The site on this bacterial DUF2442 domain-containing protein posed a problem of mixed chemistry. Aromatic and aliphatic side chains lay among acidic and basic ones, so a binder had to cover nonpolar surface without stripping charged groups of water and leaving them unpaired. The binder was an antibody Fv, comprising heavy-chain (HC) and light-chain (LC) variable domains. All structures and binding effects described here were computed, not measured.

Target sequence: MNTLISAEAKAQEVKITNEDLIVTLIDSREIKIPLVWFPKLFHATKAQRKKFRFIGNGIGIHWPSIDEDLSVPALLRI

Starting design: VH: QVQLVQSGAEVKKPGSSVKVSCKASGGTFSRNVISWVRQAPGQGLEYLGEVAVIIGILNYNKKFKGRVTITADKSTSTAYMELSSLRSEDTAVYYCARISPGDSYSNFYILYWGQGTMVTVSS VL: DVVMTQSPLSLPVTLGQPASISCRSSQSFQYSFMLKFFNWFQQRPGQSPRRLIYKVSNRFSGVPDRFSGSGSGTDFTLKISRVEAEDVGVYYCMQSFYLPLTFGQGTKLEIK

Predicted complex (target, then binder):
Amino acid sequence: MNTLISAEAKAQEVKITNEDLIVTLIDSREIKIPLVWFPKLFHATKAQRKKFRFIGNGIGIHWPSIDEDLSVPALLRI
Amino acid sequence: QVQLVQSGAEVKKPGSSVKVSCKASGGTFSRNVISWVRQAPGQGLEYLGEVAVIIGILNYNKKFKGRVTITADKSTSTAYMELSSLRSEDTAVYYCARISPGDSYSNFYILYWGQGTMVTVSS
Amino acid sequence: DVVMTQSPLSLPVTLGQPASISCRSSQSFQYSFMLKFFNWFQQRPGQSPRRLIYKVSNRFSGVPDRFSGSGSGTDFTLKISRVEAEDVGVYYCMQSFYLPLTFGQGTKLEIK
């Protein structure tokens, strides 16, 4: 999972468990990253975590209530 | 204070390999993304690749496909970059750099640069 | 690869005068969150690069307030309001949103 070209990566789904951020790419691959690495998401309520939207057809994910932005291409670097 | 200390200068023959080390002190090594960048004499900066230390995720510049190997050793807080099949064009100062501002992996900017390691490739 | 194009490549400046360095990206940073991936570095003669500006306009700790950054989209600018002798060196813009990381060619600032 560590060789995907970041400029081409776009998200189509996001799931947050107690332990992980899980991002499904448009090519159906999943990226699973420890949630503790994203402190704003880790300390957010379930309601706050569910309130997100995709930006740029999935190159970004924005959570308005916690002011968190993730770059989907950059997620492939961690 | 966070510091990145690199191994010493090396002189290599074409076709051989070089392995440069980058030891981090201060801060938490496991939360680092260690990037490798080189600078040929009188030239600009060129990205080689990186490792996200805690999860071992690697990214390489495809320009160097198959020639660059990046690893990390958490027990010694040291990252390594190995460049194989050396050519004279690989003569450069090789830098390691720390990306991320502490505790959040939503930020990707270089915090600190190592001092550089001169690698000279000559017959 | 994203091409970062700096202008000028050589910048002779009189001490105490302002300096301005432009960086143009071949790809747009059209969404505000992408701006956290645009940075400036300073490389003094004989030294490794050091951090200067992150997220387009934010100075790193220890960077004098005479340095400022601005820009969006494809066009970014680094300004030094009053050049001092210690500012001599090469300045690089960098983007870290797209892989590979790419740098501008560098702008060599000199005292004339």

Numbering ran sequentially along each chain rather than by an antibody scheme, and residues without an HC or LC label belonged to the target. Each mutant was built on, and compared with, the working design, meaning the best design up to that point.

HC Val33Ile lengthened a CDR-H1 side chain that only grazed Arg77 and Ile78. The prediction was that, should this change be adopted, the target would be held more tightly, and it entered the working design. Isoleucine touched the same residues just as lightly, so the contacts did not explain the gain.

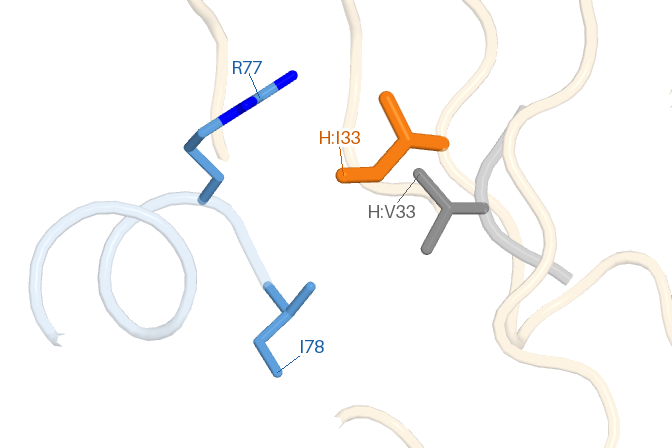
HC Val33Ile beside Arg77 and Ile78, with the old side chain in gray, the new one in orange and target residues in blue. The close-ups each come from a single predicted structure, whose polar contacts are dashed; the text goes by what most predictions agree on, which may be fewer bonds.

LC Ser96Asp placed an acid in CDR-L3, where the serine's backbone had formed a hydrogen bond to Arg77. Predicted affinity fell sharply, and serine was retained. The mutant could not be placed reliably on the target. A larger, charged group may have been hard to accommodate here, even with an arginine nearby.

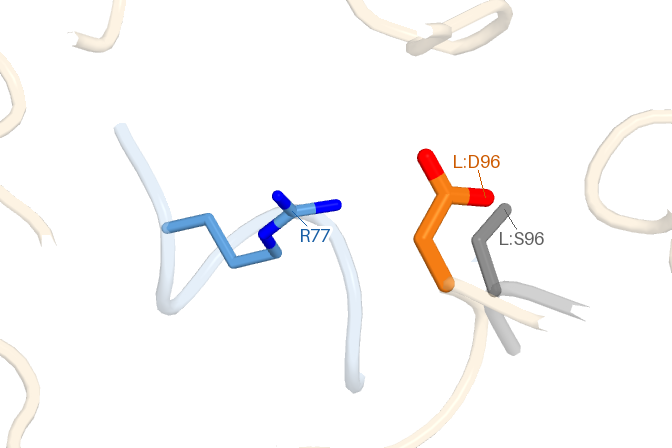
LC Ser96Asp beside Arg77.

HC Ile33Arg replaced the isoleucine lying lightly against Arg77 and Ile78 with a long, basic residue. According to the structural model, this greatly decreased binding, and the change was dropped. No dependable bound arrangement emerged, although crowding and repulsion from Arg77 were both plausible causes.

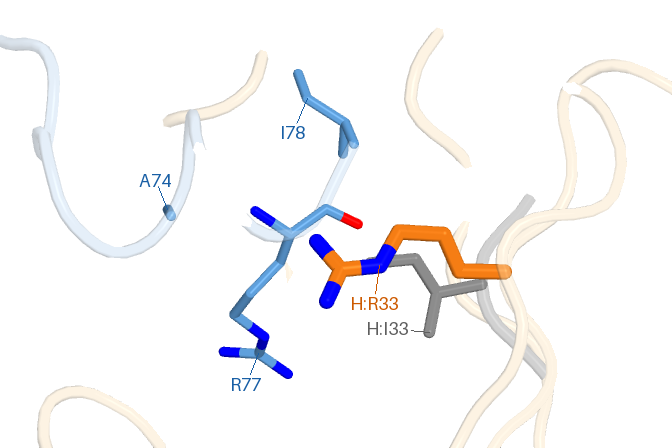
HC Ile33Arg laid onto the earlier design's pose, with Ala74, Arg77 and Ile78.

HC Ile33Met put a flexible, uncharged side chain at the same marginal contact with Arg77 and Ile78. For this mutant, computed binding was far lower, so isoleucine stayed. The bound geometry was again uncertain. Since methionine carried no charge, repulsion could not account for both losses, which suggested that the position suited a compact, β-branched residue.

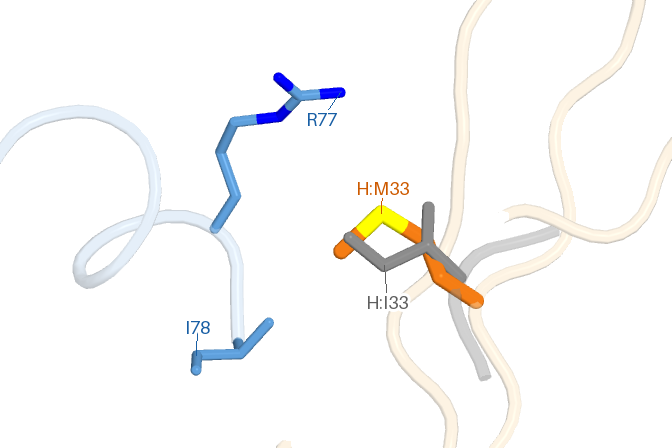
HC Ile33Met laid onto the earlier design's pose, with Arg77 and Ile78.

HC Ala52Arg enlarged a CDR-H2 residue that just brushed Arg77 and Ile78. The mutant was expected to bind much less avidly than the working design and was set aside. Without a trustworthy model of the complex, the cause could only be inferred: arginine may have been too bulky for the space, or too close to the like charge of Arg77.

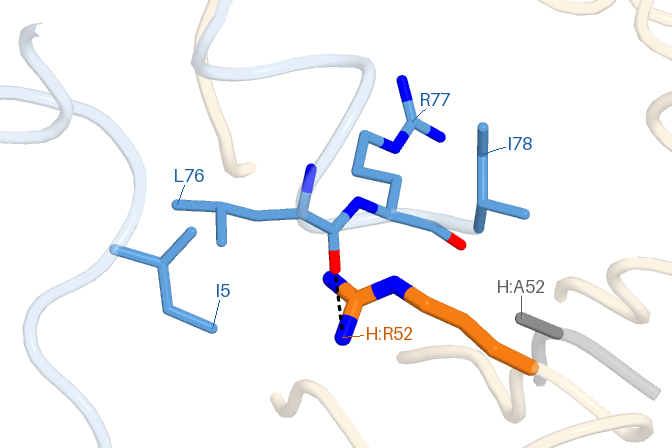
HC Ala52Arg with Ile5, Leu76, Arg77 and Ile78.

HC Phe108Leu removed a CDR-H3 ring that had rested against Ala74, Arg77 and Ile78. With this change, the modelled complex seemed more tightly bound, and the mutant became the working design. Leucine kept only the contact with Ile78, while LC Phe97 gained one with Ile59. The smaller hydrophobic group may have let neighboring loops settle more comfortably on the target.

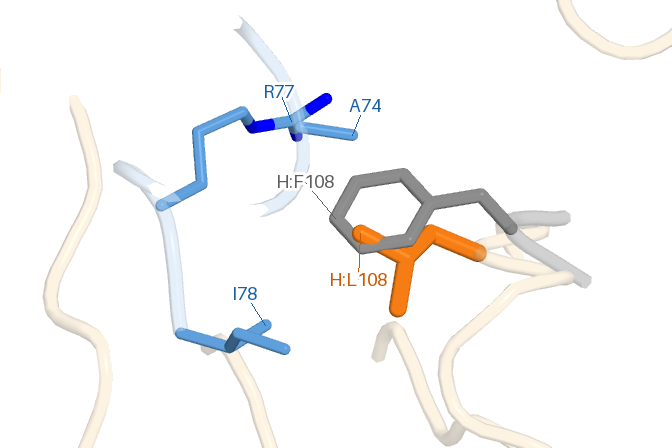
HC Phe108Leu with Ala74, Arg77 and Ile78.

HC Tyr105Phe deleted the hydroxyl of a CDR-H3 residue that packed against Trp37, Phe38 and Ile78 and shared a backbone-to-backbone hydrogen bond with Trp37. Were it adopted, the target was predicted to be held more weakly, so tyrosine remained. Phenylalanine preserved all of these interactions, leaving the loss without an evident structural cause.

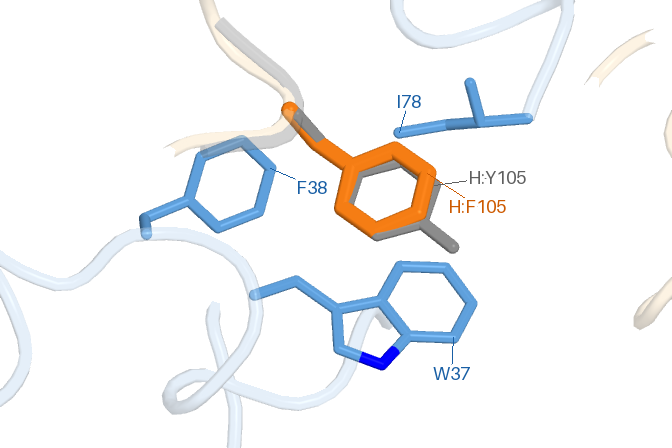
HC Tyr105Phe with Trp37, Phe38 and Ile78.

HC Ile55Ser exchanged a hydrophobic CDR-H2 residue, which scarcely reached Ile78, for a small polar one. Predicted affinity rose, and the change was carried forward. Serine formed a hydrogen bond to the backbone of Ile78, although HC Ile33 lost contact with Arg77. Satisfying a polar group at the end of the target chain was probably worth more than a glancing nonpolar contact.

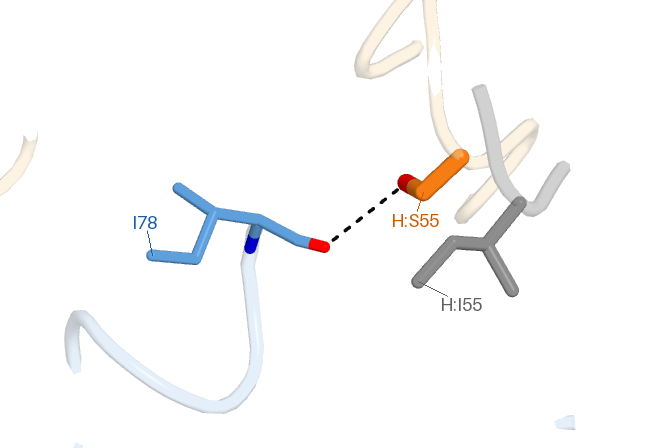
HC Ile55Ser beside Ile78.

HC Glu50Tyr substituted an aromatic ring for the CDR-H2 carboxylate that formed a salt bridge with Arg77. The structural model indicated a large decrease in binding, and glutamate was kept. Tyrosine lay against Arg77, and LC Phe97 gained a backbone hydrogen bond to that arginine while losing contact with Pro73. Neither new interaction appeared to make up for the missing charge pair.

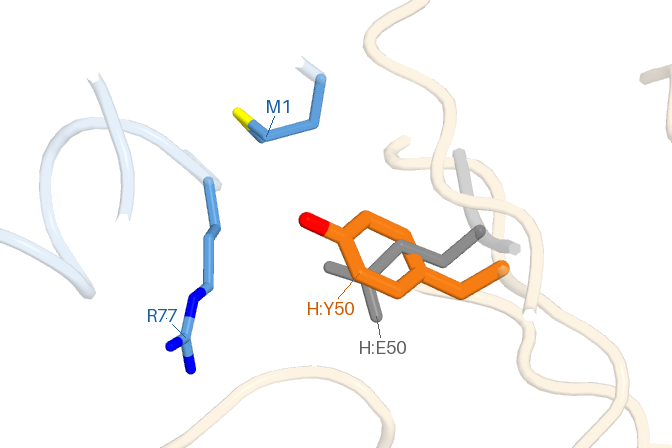
HC Glu50Tyr with Met1 and Arg77.

LC Phe33Gln introduced an amide into CDR-L1, where the ring had covered the strand residues Ile55, Ile59, Gly60, Asp69 and Ser71. For this mutant, computed binding was essentially steady, and the working design stood. Glutamine retained the packing except at Ile59, and it hydrogen-bonded to Asp69 and, through its backbone, to Ser71. These polar interactions may have offset the reduced hydrophobic burial.

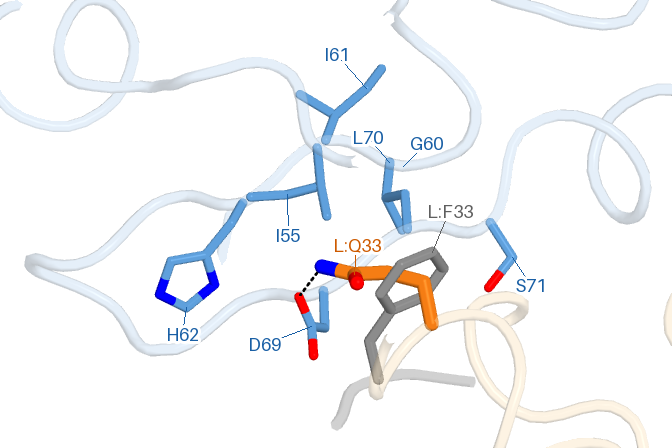
LC Phe33Gln with target residues including Ile55, Gly60, Asp69 and Ser71.

LC Tyr98Leu placed a branched aliphatic residue in CDR-L3, where tyrosine made only faint contact with Ser6. The mutant was expected to bind more avidly than the working design, which it replaced. Leucine nestled against Ser6, Ala7 and Pro73, and probably fitted this patch of small residues better than the ring had. Contacts also shifted elsewhere, with HC Ile33 regaining Arg77 and HC Ser106 trading a hydrogen bond to Glu68 for packing against Phe38.

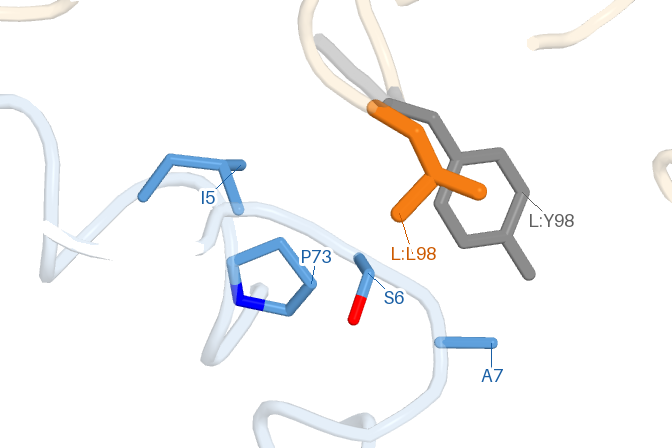
LC Tyr98Leu with Ile5, Ser6, Ala7 and Pro73.

HC Ile99Asp brought a negative charge to a CDR-H3 position that had hardly touched Arg77. With aspartate, the modelled complex seemed about as tightly bound, and the change was not kept. A new salt bridge formed with Arg77, but HC Leu108 lost its contact with Ile78, among other shifts. Lost packing and the cost of desolvating the carboxylate may have cancelled the electrostatic gain.

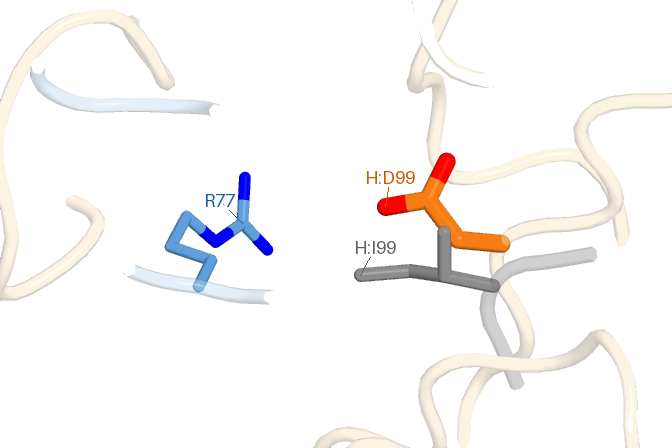
HC Ile99Asp beside Arg77.

LC Leu99Gln put a polar side chain in place of the CDR-L3 leucine lying against Ile5 and Arg77. If it were adopted, the target was predicted to be held about equally tightly, so leucine stayed. Glutamine only skimmed both residues, while HC Ile57 came into contact with Arg77. The leucine's packing thus seemed either modest in value or readily replaced.

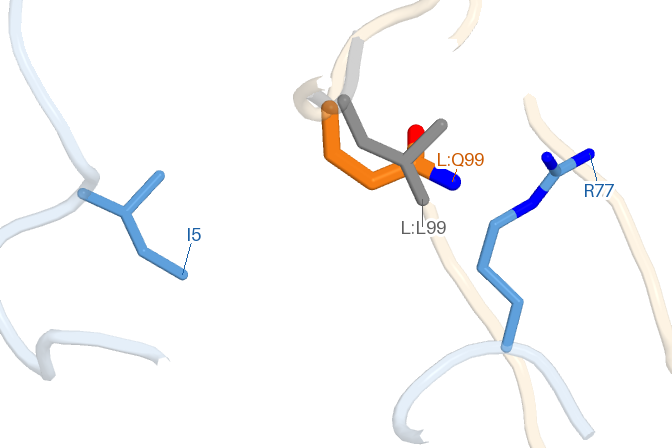
LC Leu99Gln with Ile5 and Arg77.

HC Tyr105Phe was made again, now in a design carrying HC Ser55 and LC Leu98. The tyrosine still contacted Trp37, Phe38 and Ile78 and kept its main-chain hydrogen bond with Trp37. According to the model, the change left binding largely unaffected, and it was not adopted. Phenylalanine reproduced those interactions, and HC Ile57 gained contact with Ile78. Given the earlier loss, any benefit of the hydroxyl appeared to depend on the surrounding sequence.

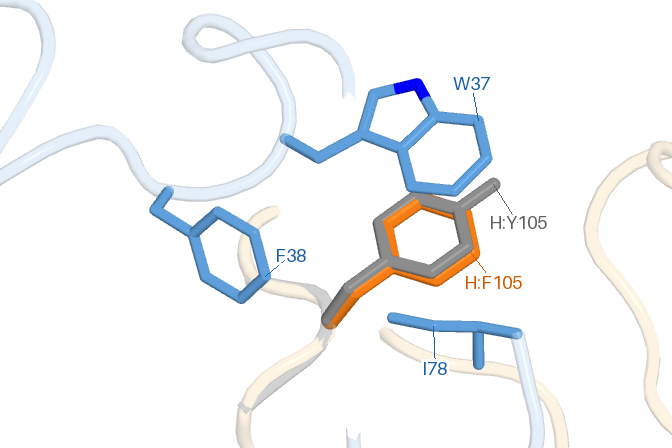
HC Tyr105Phe beside Trp37, Phe38 and Ile78.

HC Ser106Lys installed a long, cationic side chain in CDR-H3, where serine had touched Phe38. For this mutant, predicted binding held roughly level, and serine was retained. Lysine packed along Glu68 and Leu70 and formed a salt bridge with Glu68, but it also approached Lys40. Attraction to one charge may have been balanced by repulsion from the other.

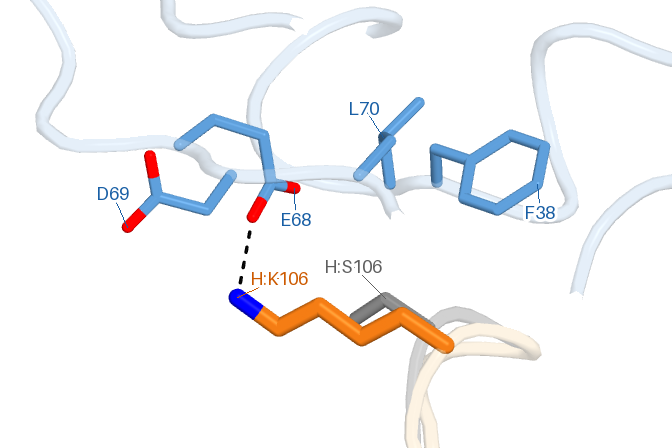
HC Ser106Lys with Phe38, Glu68, Asp69 and Leu70.

LC Phe37Tyr added a hydroxyl to the CDR-L1 ring that sat against Ser71 and Ala74. The mutant was expected to bind about as well as the working design, which was left unchanged. Tyrosine made the same contacts and no new hydrogen bond to the target, suggesting that the shared ring supplied whatever this position contributed.

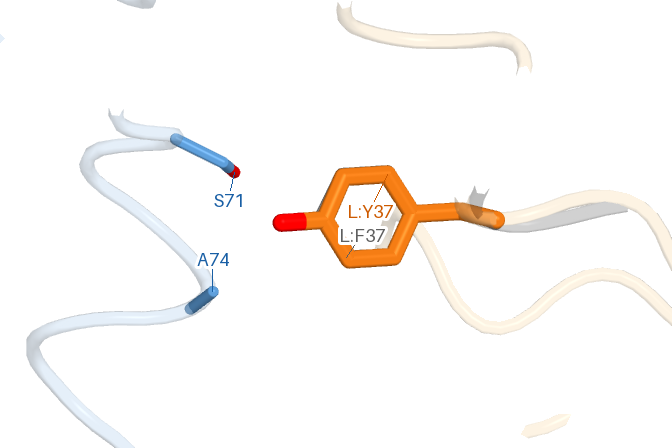
LC Phe37Tyr with Ser71 and Ala74.

HC Ser55Tyr replaced the serine hydrogen-bonded to the Ile78 backbone with a large aromatic residue. With this change, the computed complex seemed about as tightly bound, and serine remained. Tyrosine gave up the hydrogen bond and leaned instead on Pro34 and Trp37, while some packing was lost elsewhere. The position apparently offered alternative interactions of similar worth, neither of which the original isoleucine had made.

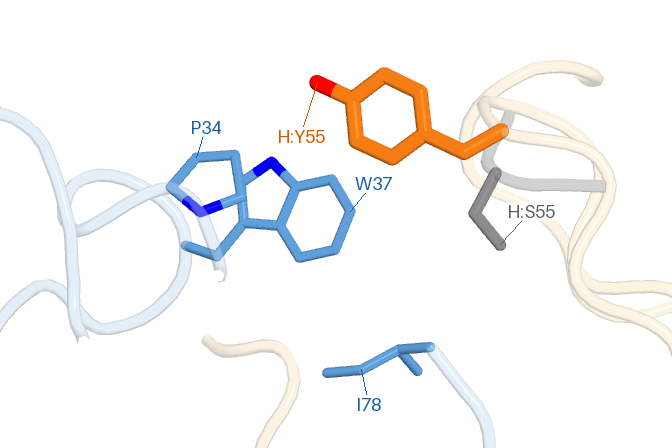
HC Ser55Tyr with Pro34, Trp37 and Ile78.

HC Ile54Leu moved the branch point of a CDR-H2 side chain that rested on Trp37. Should it be adopted, the prediction was for an about equally tight hold on the target, so isoleucine was kept. Leucine also packed against Trp37, whose broad indole ring seemed able to accept either isomer.

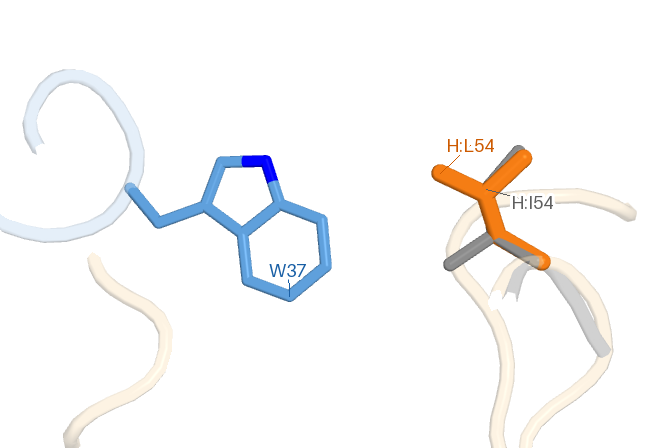
HC Ile54Leu beside Trp37.

The best design overall combined HC Val33Ile, HC Ile55Ser, HC Phe108Leu and LC Tyr98Leu. It was predicted to bind far better than the starting design, and its interface was modelled with confidence.

Final design: VH: QVQLVQSGAEVKKPGSSVKVSCKASGGTFSRNIISWVRQAPGQGLEYLGEVAVISGILNYNKKFKGRVTITADKSTSTAYMELSSLRSEDTAVYYCARISPGDSYSNLYILYWGQGTMVTVSS VL: DVVMTQSPLSLPVTLGQPASISCRSSQSFQYSFMLKFFNWFQQRPGQSPRRLIYKVSNRFSGVPDRFSGSGSGTDFTLKISRVEAEDVGVYYCMQSFLLPLTFGQGTKLEIK

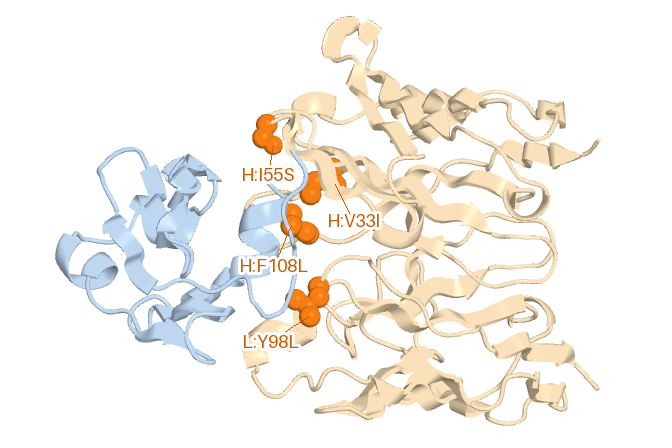
The whole final complex, with the target in pale blue, the binder in pale orange and the side chains that differ from the start as orange spheres.

Taken together, the predictions favored a binder that paired Arg77 with a carboxylate at HC 50 and surrounded Arg77 and Ile78 with compact side chains: isoleucine at HC 33, alanine at HC 52 and leucine at HC 108. HC 55 was served either by serine bonding to the Ile78 backbone or by tyrosine reaching Pro34 and Trp37. Trp37 was also covered by an aliphatic residue at HC 54 and an aromatic one at HC 105, where tyrosine was the safer choice. On the light chain, the models preferred leucine to tyrosine at LC 98, against Ser6, Ala7 and Pro73. They accepted phenylalanine or glutamine at LC 33 over the target's strands, and phenylalanine or tyrosine at LC 37.

The predictions weighed most heavily against long side chains at HC 33, arginine at HC 52, aspartate at LC 96 and the exchange of the HC Glu50 salt bridge for aromatic packing. Additional salt bridges from HC 99 or HC 106 brought no computed advantage. Once Arg77 had its charge partner, the predicted gains came from small and medium-sized uncharged residues that appeared to fit the local surface.